User: The target is a bacterial polymerase nucleotidyl transferase domain-containing protein: MKVNGTLAISDGALEAFCRKWKIQEFALFGSVLRDDFGPDSDVDVLVSFQPGAEWDLFDVVDMQNELATVFGRKVDLFDRGAVEQSRNPFRRRGILRNARVVYARG
The starting binder is a nanobody, numbered sequentially rather than by an antibody scheme: QVQLQESGGGLVQAGGSLRLSCVASGRTIEDDLVVWFRQAPGKERKFVAAIYEGRTRYAESVKGRFTISRDNAKNTVHLQMNSLKPEDTAVYYCHSYDVDDAIYYWGKGTQVTVSS
Where do they meet?

Advisor: The nanobody's CDRs and framework cover a target helix carrying Leu57, Phe58, Val61, Asp62 and Gln64. CDR3 reaches the target's strand from Asp76 to Phe78 and, beyond it, Arg87 and Arg91. All structures and binding effects here, however plausible, are computed rather than measured.

User: The first trial makes A102V and I103D in CDR3. Is that an improvement over the start?

Advisor: Yes, a predicted improvement, and it becomes the running best. Val102 loses alanine's backbone hydrogen bond to target Arg91 but adds contact with Phe78 and Ser86. Asp103 forms a salt bridge with that arginine, which isoleucine only leaned against. Either mutation could be responsible.

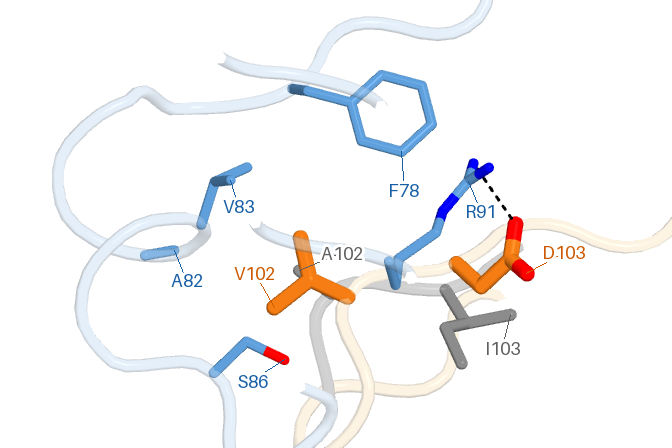
A102V and I103D by target Phe78, Ser86 and Arg91, with old side chains gray, new ones orange and target residues blue. In every panel, a dashed line is a polar contact in that particular model; the description keeps to bonds found in a majority of the models.

User: Explain what L33Y, in CDR1, does to binding.

Advisor: It is predicted to impair binding severely. Leucine rests against target Leu57, while tyrosine also reaches Phe58 and Val61 and hydrogen-bonds to the helix backbone. However, binder Tyr52 loses target Phe58, so the bulkier ring may crowd its neighbor.

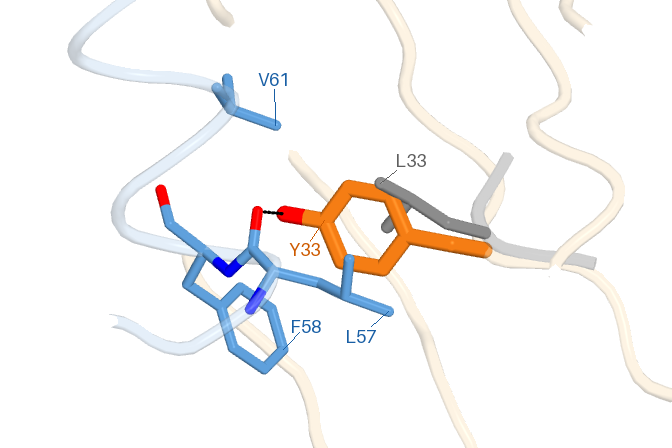
L33Y beside target Leu57, Phe58 and Val61.

User: How do I51V in CDR2 and Y104S in CDR3 change affinity?

Advisor: They probably lower it sharply, and no reliable binding arrangement is predicted. Ile51 only grazes target Phe58, whereas Tyr104 lies against target Gln64, Asp76, Leu77 and Phe78, hydrogen-bonding to Gln64 and the Leu77 backbone. Losing that ring is the likelier cause, though the mutations come together.

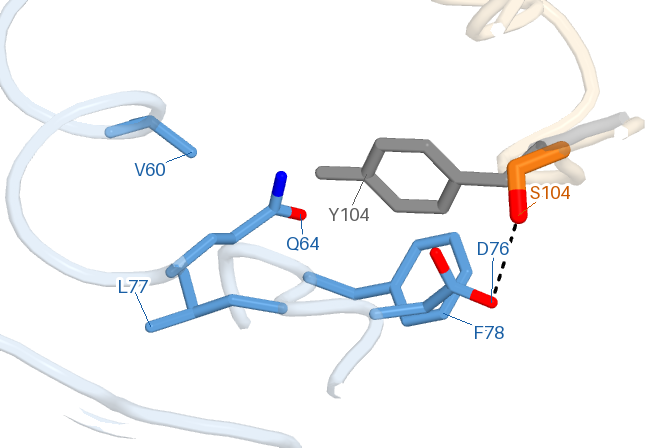
Y104S among target Gln64, Asp76, Leu77 and Phe78.

User: Tell me whether R57K, in CDR2, leaves binding better or worse.

Advisor: Better, as modelled, so it is carried forward. Lysine gives up arginine's hydrogen bond to the backbone of target Phe58 but keeps the contact with that residue and the Asp62 salt bridge. Binder Leu33 gains target Phe58 and Val61, and binder Glu44 gains Ala68, so the slimmer side chain may allow a closer fit.

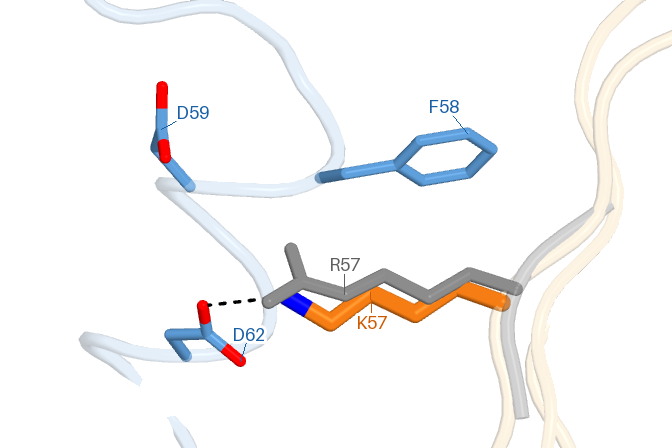
R57K near target Phe58 and Asp62.

User: Would L33M with Y104W be preferred over the running best?

Advisor: No, the running best is expected to bind better. Met33 touches the same target residues as leucine, and Trp104 keeps both of tyrosine's hydrogen bonds with less contact to target Leu77. The binder's framework loses a hydrogen bond to target Asn65 and its contact with Ala68, but neither mutation can be singled out.

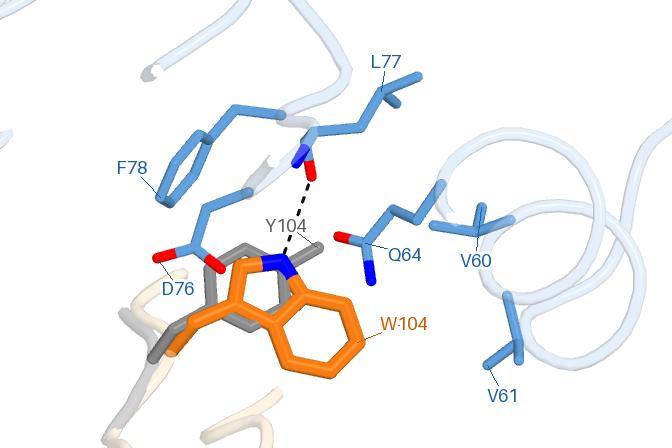
Y104W among target Gln64, Asp76, Leu77 and Phe78.

User: Is Y104Q an improvement over the running best?

Advisor: No, it is predicted to be a large step backward. Glutamine preserves both hydrogen bonds but no longer nestles against target Gln64 and Leu77, and binder His95 loses its bond to target Asp76. Hydrogen bonding apparently cannot replace a broad aromatic face.

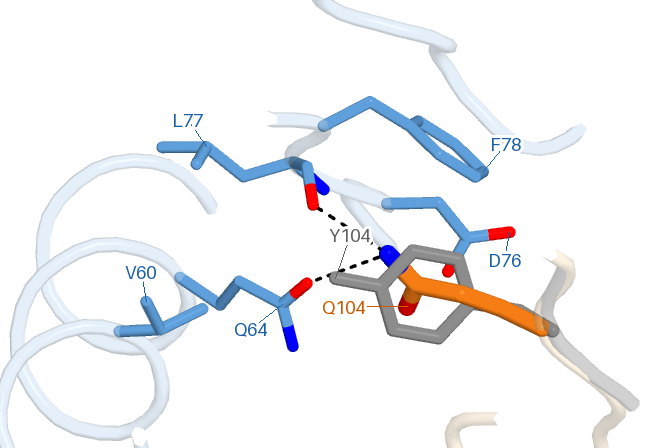
Y104Q among target Gln64, Asp76, Leu77 and Phe78.

User: What does Y104N do to binding?

Advisor: It greatly impairs modelled binding. Asparagine makes neither of tyrosine's hydrogen bonds and touches only target Asp76. It seems too short to span the gap between the target's helix and strand.

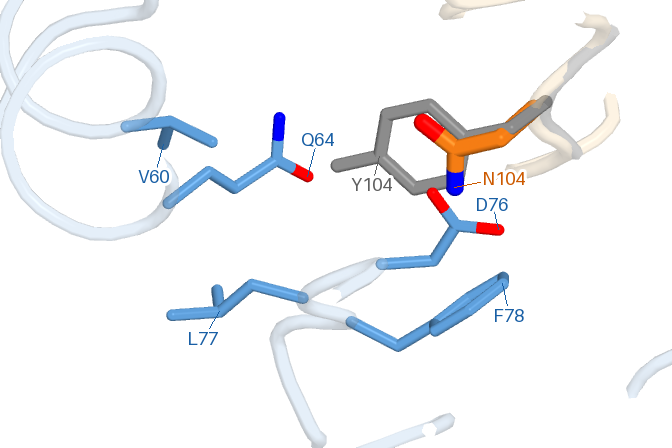
Y104N with target Gln64, Asp76 and Phe78.

User: How do D101P and V102I, both in CDR3, change affinity?

Advisor: Predicted affinity falls steeply. Proline removes the salt bridge from Asp101 to target Arg87 and only brushes Ser86 and Asn88. Ile102 keeps most of valine's contacts, trading target Ser86 for a backbone hydrogen bond to Arg91. Lost charge, a stiffer loop or the added bulk could each contribute.

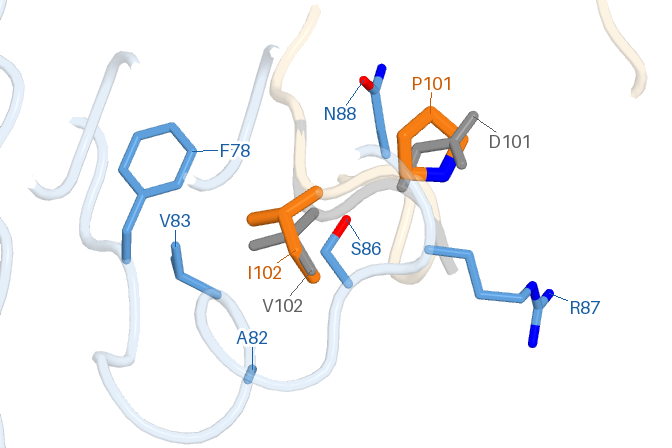
D101P and V102I near target Phe78, Val83, Ser86 and Arg87.

User: Do V35I in CDR1 and D101Q leave binding better or worse?

Advisor: Much worse, by prediction. Ile35 meets target Val61 just as valine does, but neutral Gln101 cannot keep the Arg87 salt bridge and hardly reaches the target. Both variants lacking Asp101 fare poorly, suggesting its charge matters, although each carries a second mutation.

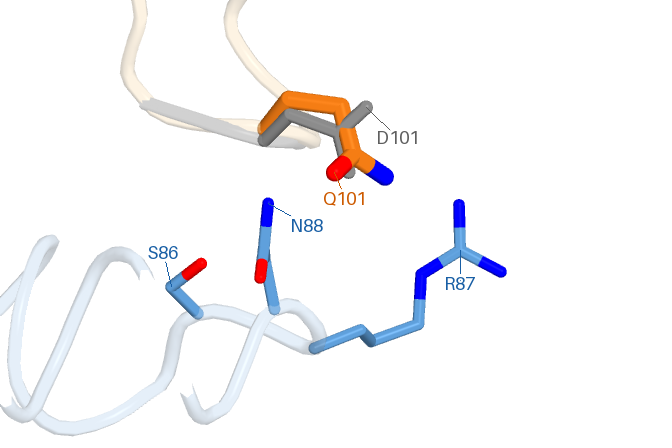
D101Q near target Ser86, Arg87 and Asn88.

User: Would V34M in CDR1 with Y104W be preferred over the running best?

Advisor: Yes, it is computed to bind better, and both mutations are kept. Trp104 retains tyrosine's hydrogen bonds and trades contact with target Leu77 for Val60, which suits its larger nonpolar ring. Binder His95 switches its hydrogen bond from target Asp76 to Gln64, and binder Lys46 gains one to the Asn65 backbone.

Neither valine nor methionine at 34 steadily touches the target, so any effect there is presumably indirect. Since Y104W fares worse alongside L33M, tryptophan alone cannot take the credit.

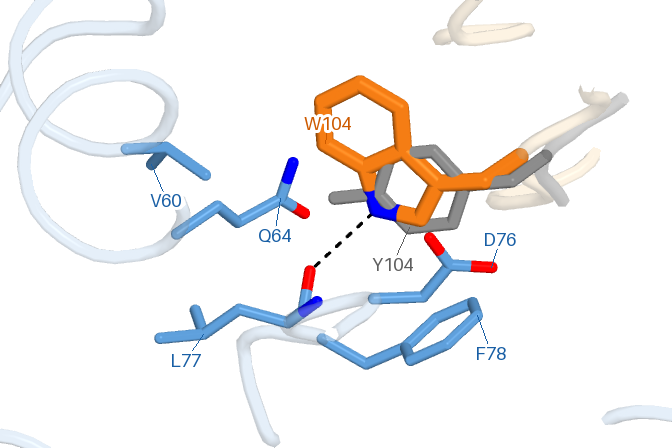
Y104W among target Val60, Gln64, Asp76 and Phe78.

User: Is A50N in CDR2 with W104Y an improvement?

Advisor: No, it is a major predicted setback, with no dependable model of the complex. Tyrosine at 104 is tolerated in earlier designs, so suspicion falls on Asn50, which replaces a small alanine against target Phe58 with a larger polar group. The pairing leaves that unproven.

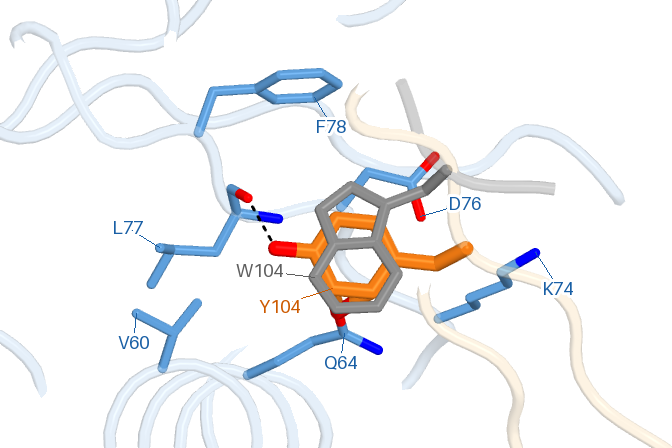
W104Y among target Val60, Gln64, Asp76 and Phe78.

User: Explain what W104T does to binding.

Advisor: It is expected to weaken binding drastically. Threonine hydrogen-bonds to target Asp76 and touches Phe78, but loses Val60, Gln64 and the bond to Leu77. Binder Lys46 and His95 lose hydrogen bonds too, suggesting that the large ring steadies the wider interface.

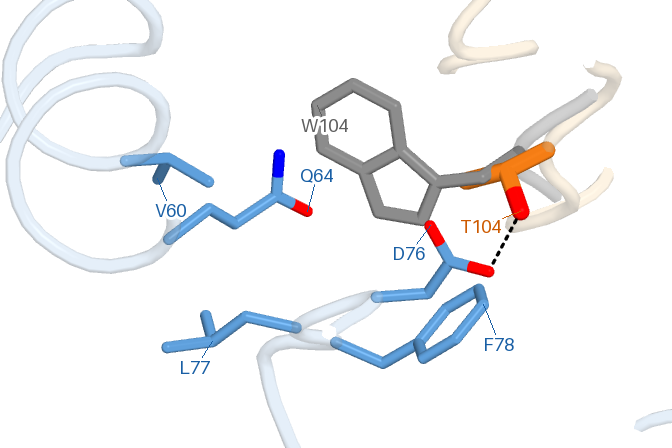
W104T among target Val60, Gln64, Asp76 and Phe78.

User: How does L33M alone change affinity?

Advisor: It probably leaves it about unchanged, so Leu33 stays. Methionine keeps target Leu57 and Phe58 and adds Val61. A flexible nonpolar chain seems to suit this patch as well as leucine in the current design.

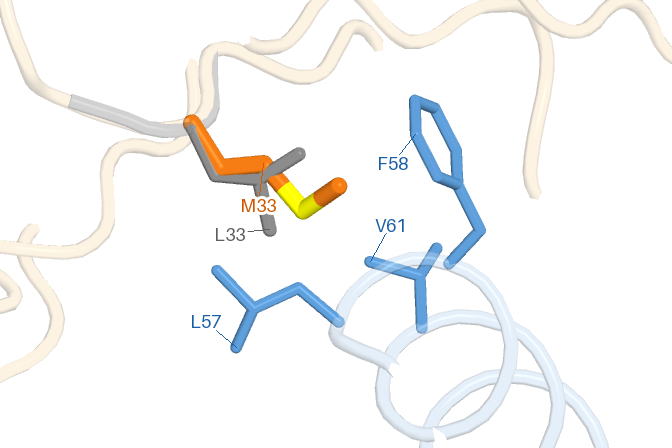
L33M beside target Leu57, Phe58 and Val61.

User: Tell me whether L33F with T56I, in CDR2, leaves binding better or worse.

Advisor: Worse, according to the prediction. Phe33 adds target Val61 to leucine's contacts, Ile56 loses threonine's faint touch on target Phe58, and binder Lys46 loses its bond to target Asn65. A rigid ring at 33 may fit awkwardly, but T56I could also contribute.

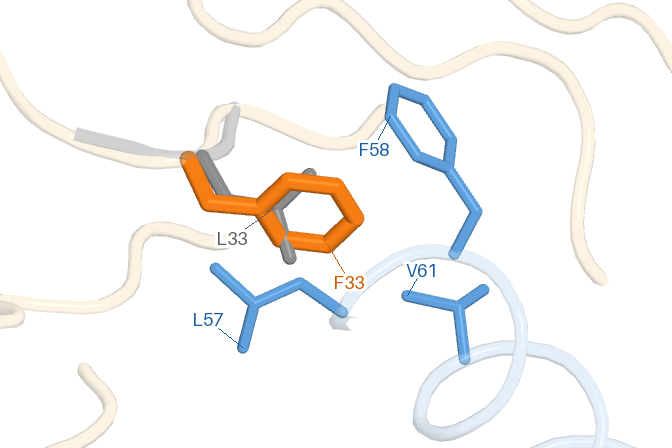
L33F beside target Leu57, Phe58 and Val61.

User: Would D100E, in CDR3, be preferred over the running best?

Advisor: No, neither is predicted to bind better, and Asp100 remains. Aspartate forms a salt bridge with target Arg87, while the longer glutamate makes no lasting contact. That particular bridge appears dispensable.

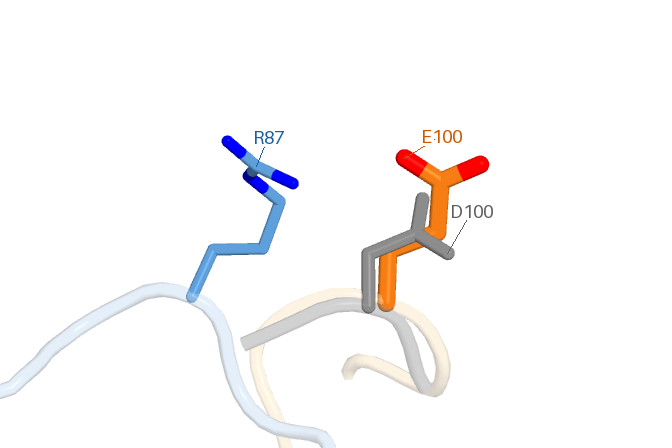
D100E near target Arg87.

User: Is L33F with W104E an improvement?

Advisor: No, modelled binding is far poorer, and the binder cannot be placed with confidence. Glutamate removes the ring spanning target Val60 to Phe78 and would bring negative charge near Asp76. That plausibly adds to any cost of replacing Leu33 against target Leu57 and Phe58.

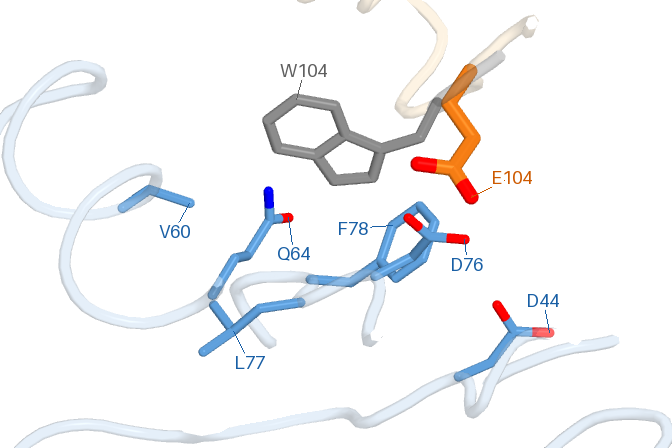
W104E with target Val60, Gln64, Asp76 and Phe78.

User: What do L33I and K57R do to binding?

Advisor: They are predicted to impair it heavily. Ile33 still touches target Leu57 and Phe58, and Arg57 keeps Phe58 and the Asp62 salt bridge, so their own contacts do not explain the drop. Binder Val35 loses target Val61, and binder Glu44 loses Ala68 and Thr69, hinting at a shifted fit.

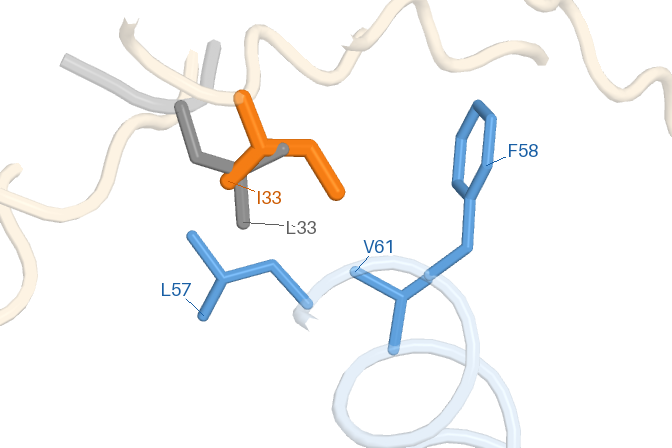
L33I beside target Leu57, Phe58 and Val61.

User: Which design is best overall?

Advisor: The one carrying V34M, R57K, A102V, I103D and Y104W. It has a confidently modelled interface and is predicted to bind far better than the start.
Its sequence is: QVQLQESGGGLVQAGGSLRLSCVASGRTIEDDLMVWFRQAPGKERKFVAAIYEGRTKYAESVKGRFTISRDNAKNTVHLQMNSLKPEDTAVYYCHSYDVDDVDWYWGKGTQVTVSS

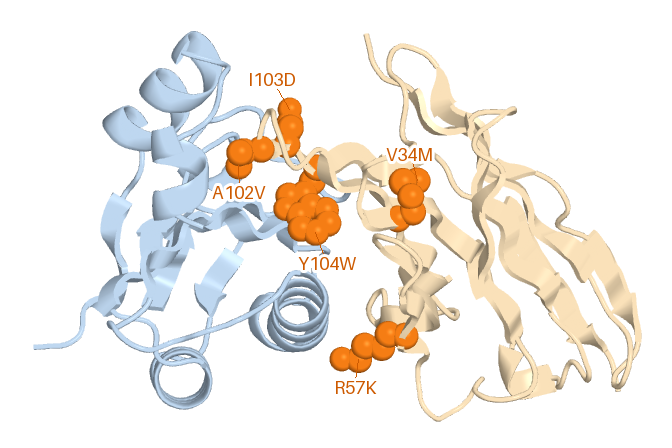
The final complex, with the target pale blue, the binder pale orange and side chains that differ from the start as orange spheres.

User: What does this target want from a binder?

Advisor: The predictions most clearly favor a large aromatic residue at binder position 104, lying between target Gln64 and Phe78 and hydrogen-bonding to Gln64 and the Leu77 backbone. Tryptophan serves in the best design, together with Met34.

Against target Leu57 and Phe58, they favor leucine or methionine at binder position 33, with Ala50 and Tyr52 retained. Lysine is preferred to arginine at binder position 57, opposite target Asp62. Near target Arg87 and Arg91, they favor an acidic CDR3 with Asp101 and Asp103 flanking a nonpolar Val102, while position 100 accepts either acid.

They argue against small or nonaromatic polar residues at binder position 104 and tyrosine at 33. Less certainly, because these mutations come in pairs, they disfavor phenylalanine or isoleucine at 33, asparagine at 50 and losing the charge at 101.